The target is a MarR family transcriptional regulator from an Acidobacteriota bacterium.

Target sequence: MTNNQSPVTNKEYKALAEFRYHIRKYLDFSDRTARTAGIEPRQYQLLLAIKALADTTEPTVGTLAEQLHIRHHSAVELVNRAEGHGLVKRARLGDNKSYVFVSLTKKGERMLERAVTERLKELRVAGPALVHALRQLIGDNYKLKGKRI

Starting binder sequence: NDEERDEILLLILLALIAEIEEEEDKEEKKRLMYMFEDIAFLSPKLQKLVNSFSKKNPGFVEARDSFFNDDDDFDEEEFDEFLDILADYLINN

All structures and binding outcomes here are computed predictions, not measurements.

## Design 1

The starting binder is the first baseline. Its Leu10 makes no steady target contact, while its Asp65 forms salt bridges with target Arg42 and Arg71 and hydrogen-bonds to Ser74. What does Leu10→Ala/Asp65→Tyr do?

Result: The design scores below the baseline. Tyr65 contacts target Ile70 and Arg71 but forms no salt bridges, suggesting that this basic patch prefers an acid.

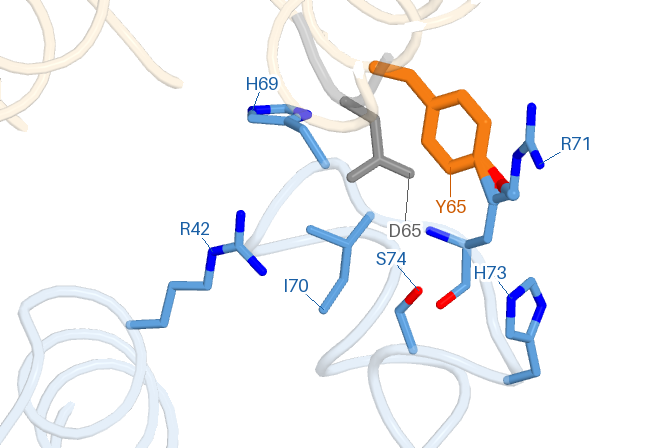
Asp65→Tyr, with the old side chain gray, the new one orange, and target residues, including Arg42 and Arg71, blue. The close-ups each come from a single predicted structure, whose polar contacts are dashed; the text counts only contacts that most of the models share.

## Design 2

Binder Tyr34 rests against target Pro41 and Arg42. Binder Asp38 hydrogen-bonds to target Tyr26 and pairs with Arg119. How does Tyr34→Lys/Asp38→Asn fare?

Result: It is predicted to be severely damaging. The binder cannot be placed reliably, so its contacts are unknown. Both edits make the charge less negative near target arginines, a possible cause.

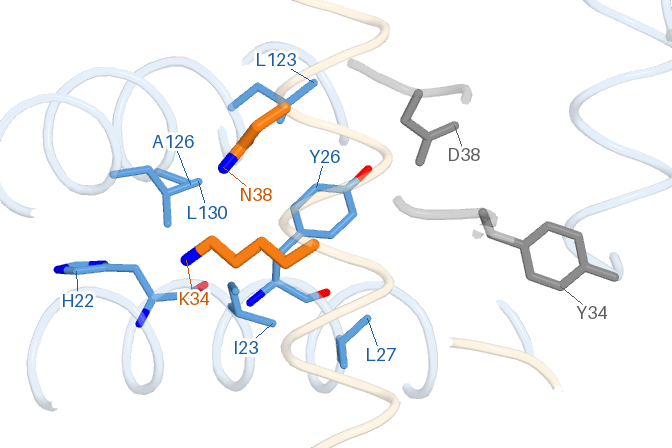
Tyr34→Lys/Asp38→Asn overlaid on the baseline pose, with target Ile23, Tyr26 and Leu27.

## Design 3

Binder Phe41 touches target Leu48, and binder Val61 touches target His69 and Ile70. What follows from Phe41→Tyr/Val61→Ile?

Result: The pair is predicted to be tolerated, without gain, so the baseline stays. Both new residues keep the same partners, as their similar shapes would suggest.

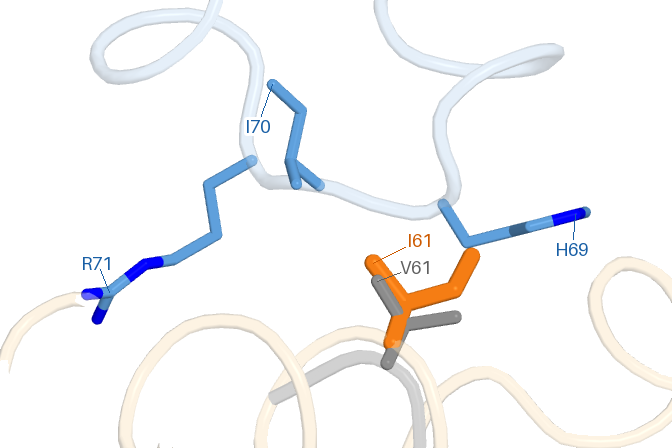
Val61→Ile beside target His69, Ile70 and Arg71.

## Design 4

Binder Leu42 lies against target Leu123, and binder Ser54 hydrogen-bonds to target His69. How does Leu42→Met/Ser54→Lys compare?

Result: The modelled interaction gets weaker. Those contacts persist and Met42 also reaches target Leu120, but binder Glu62 loses its salt bridge to target Arg71. Extra positive charge may suit this region poorly, though neither edit is tested alone.

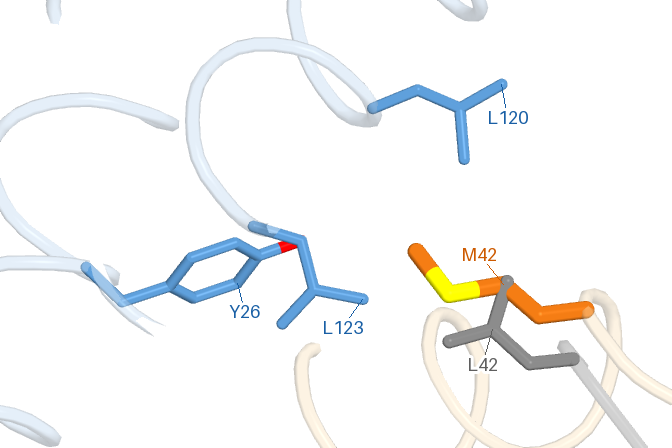
Leu42→Met with target Tyr26, Leu120 and Leu123.

## Design 5

Phe41→Pro replaces the binder ring that meets target Leu48. What happens?

Result: The design scores about level with the baseline and is not kept. Pro41 has no steady partner, while binder Phe68 now meets target Arg42. The Leu48 contact appears dispensable or readily offset.

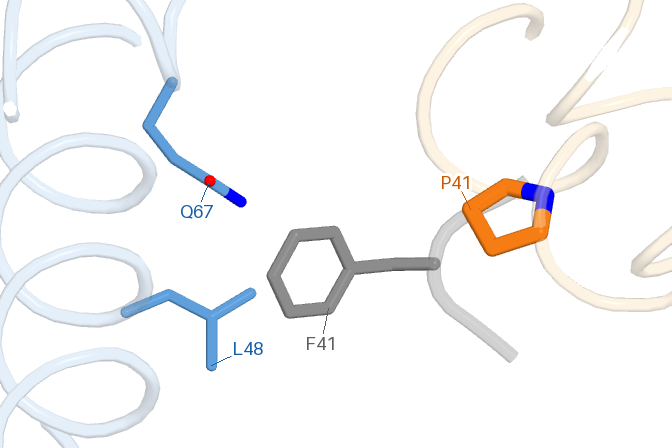
Phe41→Pro with target Leu48 and Gln67.

## Design 6

Binder Gln47 only grazes target Gln67. What is the effect of Gln47→Phe?

Result: The modelled interaction is essentially unchanged, and the baseline stands. The ring also just brushes Gln67, so this position is probably peripheral.

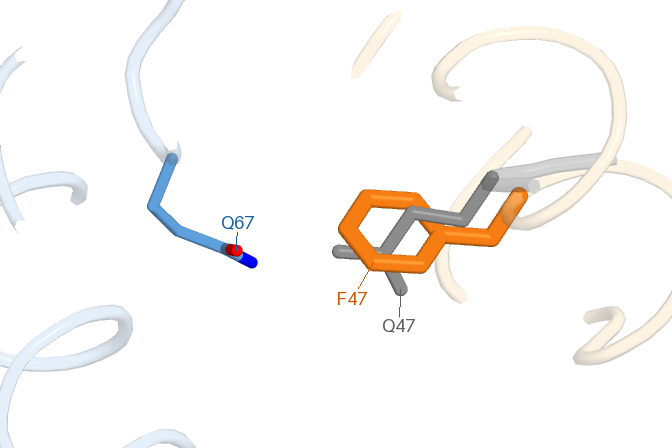
Gln47→Phe near target Gln67.

## Design 7

Binder Ile12 sits against target Leu130, while binder Asp38 engages target Tyr26 and Arg119. Where does Ile12→Phe/Asp38→Gln land?

Result: It is disfavored by the calculation, with no dependable binding geometry to explain why. Crowding by the ring and loss of the acid are both plausible.

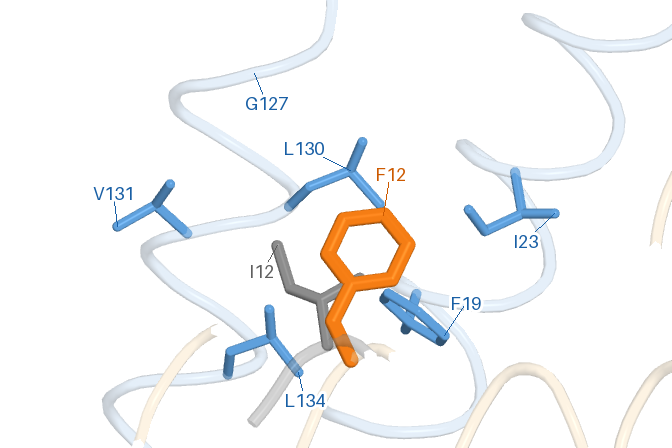
Ile12→Phe with target Gly127, Leu130 and Val131.

## Design 8

Binder Leu11 nestles against target Leu134 and Ile138, and binder Ser54 hydrogen-bonds to target His69. What comes of Leu11→Tyr/Ser54→Tyr?

Result: The change is computed to be unfavorable. Tyr11 shifts to target Val131 and Leu144, and Tyr54 touches His69 without the hydrogen bond. Binder Glu62 also loses its salt bridge to target Arg71. The larger rings may disturb the fit.

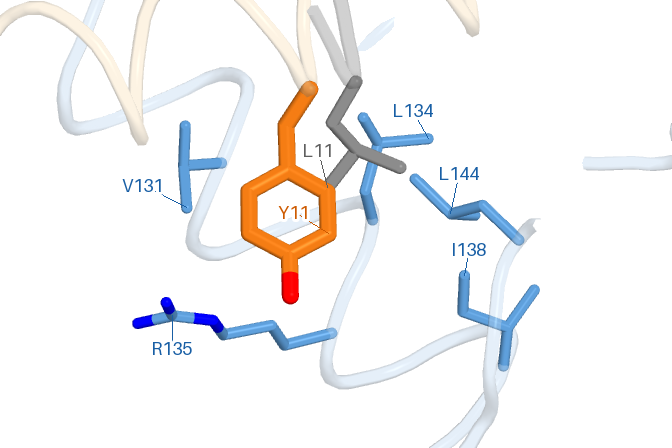
Leu11→Tyr with target Val131, Leu134, Ile138 and Leu144.

## Design 9

Asp38→Met/Ser54→Asn alters the binder's partner for target Tyr26 and Arg119, along with one of its partners for His69. How does it score?

Result: It scores far below the baseline, and its placement is uncertain. Methionine cannot form the Arg119 salt bridge, a likely cost, though Asn54 may contribute.

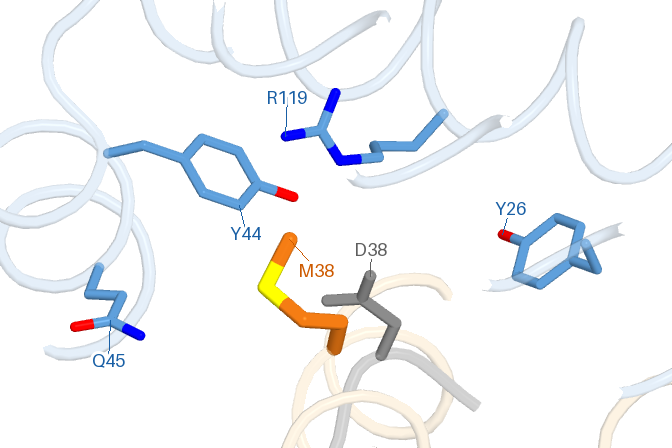
Asp38→Met with target Tyr26, Tyr44, Gln45 and Arg119.

## Design 10

Binder Ile39 lightly brushes target Leu123, and binder Val61 contacts target His69 and Ile70. What does Ile39→Met/Val61→Trp bring?

Result: The calculation strongly disfavors it and yields no trustworthy arrangement. Since isoleucine is tolerated at binder position 61, tryptophan may be too bulky for the target loop, but Met39 could also be responsible.

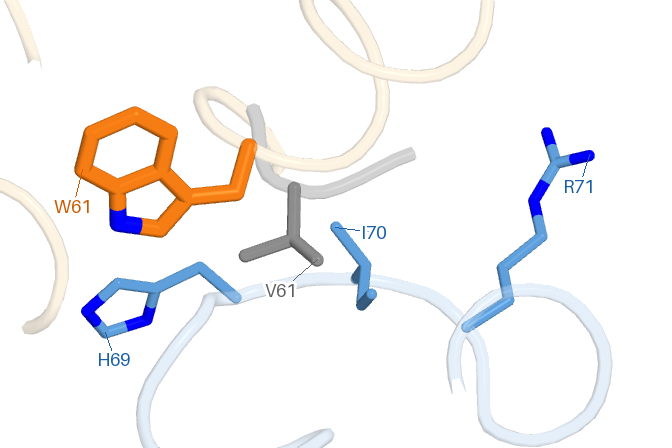
Val61→Trp beside target His69, Ile70 and Arg71.

## Design 11

Ala15, in the binder's first helix, contacts target Phe19 and Leu134. What happens with Ala15→Gly?

Result: The modelled interaction gets stronger, and this design becomes the baseline. Gly15 only skims Phe19, so the contacts do not explain the gain. Losing the methyl group might let the helix settle more comfortably.

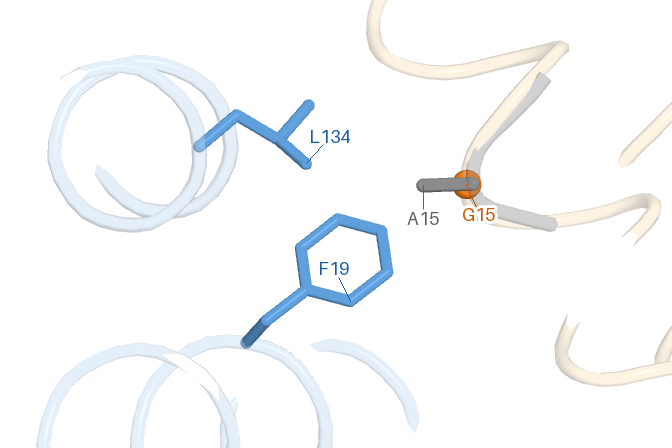
Ala15→Gly with target Phe19 and Leu134.

## Design 12

Binder Asn51 hydrogen-bonds to target His69, and binder Asn69 to target Arg42 and Ser74. How does Asn51→Ser/Asn69→Val compare with the new baseline?

Result: It is predicted to be damaging. Ser51 hardly reaches target His69, and binder Val69 has no steady partner. Serine is probably too short, and valine's side chain cannot hydrogen-bond.

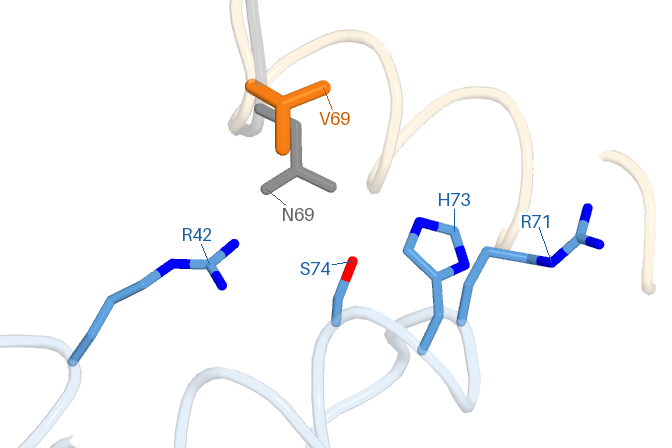
Asn69→Val with target Arg42, Arg71 and Ser74.

## Design 13

Met35, in the binder's second helix, fits against target Ile23, Tyr26 and Leu27. What does Met35→Phe change?

Result: The design scores below the baseline. Phe35 keeps Ile23 and Tyr26 but trades Leu27 for target Leu130. A flexible chain seems to match this hydrophobic surface better than a rigid ring.

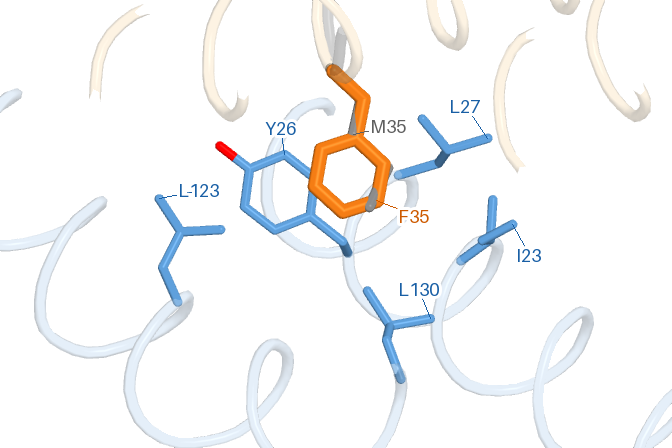
Met35→Phe among target Ile23, Tyr26, Leu27 and Leu130.

## Design 14

Binder Arg31 lies along target Leu27 and pairs with target Asp31, while binder Asp38 pairs with target Arg119. What about Arg31→Glu/Asp38→Met?

Result: The combination is computed to be highly unfavorable, and no reliable complex emerges. It probably sacrifices both charge pairs and sets one acid opposite another.

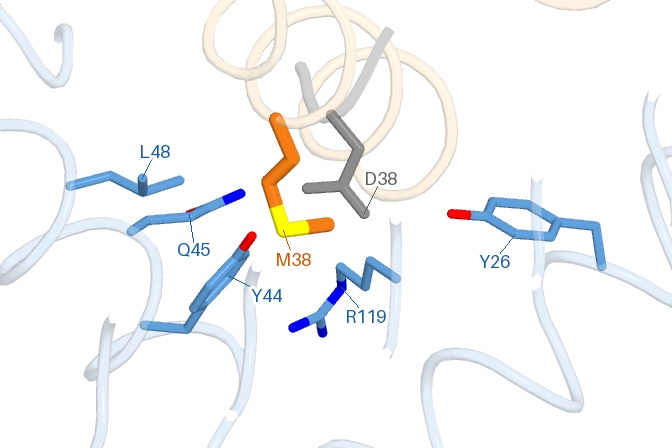
Asp38→Met with target Tyr26, Gln45, Leu48 and Arg119.

## Design 15

Asp71, in a binder loop, forms a salt bridge with target Arg71. How does Asp71→Phe perform?

Result: The modelled interaction gets much weaker. The ring leans on Arg71 without matching its charge, and binder Asp65 loses its salt bridge to target Arg42. This lone edit points to the importance of negative charge here.

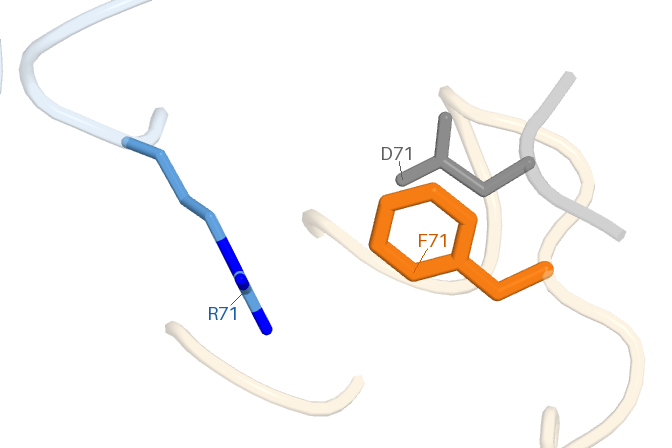
Binder Asp71→Phe beside target Arg71.

## Design 16

Binder Ile8 touches target Val131, whereas binder Leu13 has no steady target contact. What is the outcome of Ile8→Asp/Leu13→Ala?

Result: The pair is predicted to be highly advantageous, and both edits join Gly15 in the baseline. Asp8 still touches Val131 and adds a salt bridge to target Arg135. That is a plausible source of the gain, although Ala13's share is unknown.

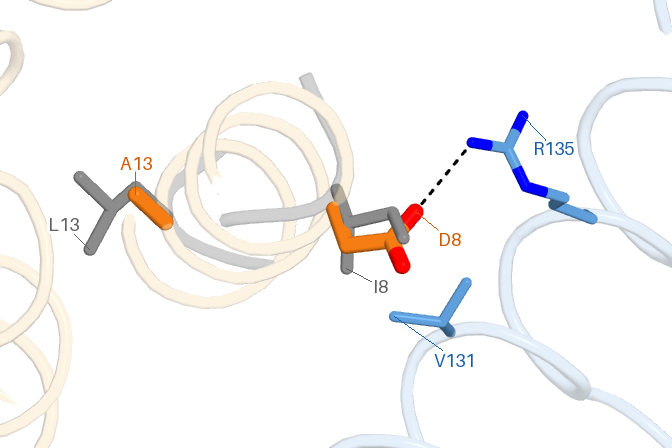
Ile8→Asp/Leu13→Ala with target Val131 and Arg135.

## Design 17

Neither Asn1, at the binder's start, nor Asp84, in its fifth helix, steadily contacts the target. What does Asn1→Ser/Asp84→Glu do?

Result: It scores about the same as the baseline and is not adopted. The replacements also lack steady contacts, which probably explains their neutrality.

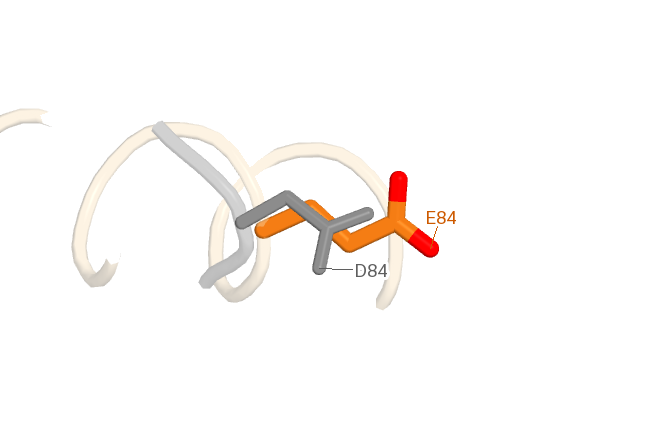
Asp84→Glu, with no target residue close enough to draw.

## What the target wants

The best design carries Ile8→Asp/Leu13→Ala/Ala15→Gly and scores far above the starting binder.

Final sequence: NDEERDEDLLLIALGLIAEIEEEEDKEEKKRLMYMFEDIAFLSPKLQKLVNSFSKKNPGFVEARDSFFNDDDDFDEEEFDEFLDILADYLINN

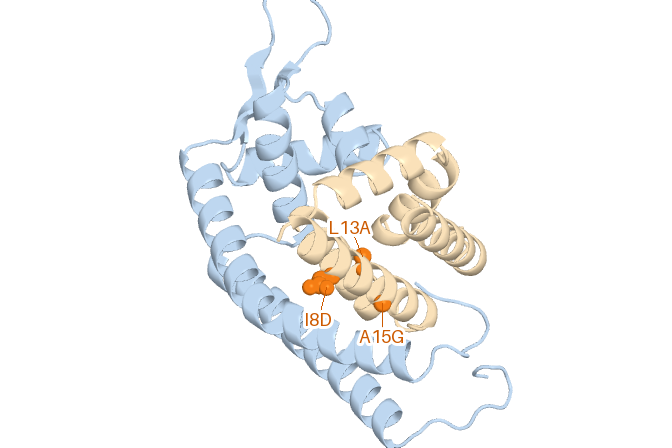
The final complex, with the target pale blue, the binder pale orange and the side chains changed from the start as orange spheres.

The predictions favor binder acids facing target arginines: Asp8 at Arg135, Asp38 at Arg119, and Asp65 and Asp71 at Arg71. Only Asp71 is tested alone, but every design that replaces Asp38 scores lower. The best model also keeps binder Arg31 opposite target Asp28 and Asp31, with hydrogen bonds from binder Asn51 and Ser54 to target His69, and from binder Asn69 to target Ser74.

Against the target's hydrophobic helix surfaces, the calculation favors glycine at binder position 15 and flexible methionine at 35, with aliphatic Leu11, Ile12 and Leu42 retained. Binder positions 41 and 47 appear permissive. The predictions argue against removing the paired acids or putting phenylalanine at 35 and, less certainly because those edits come in pairs, against bulky rings at 11, 12, 54 and 61.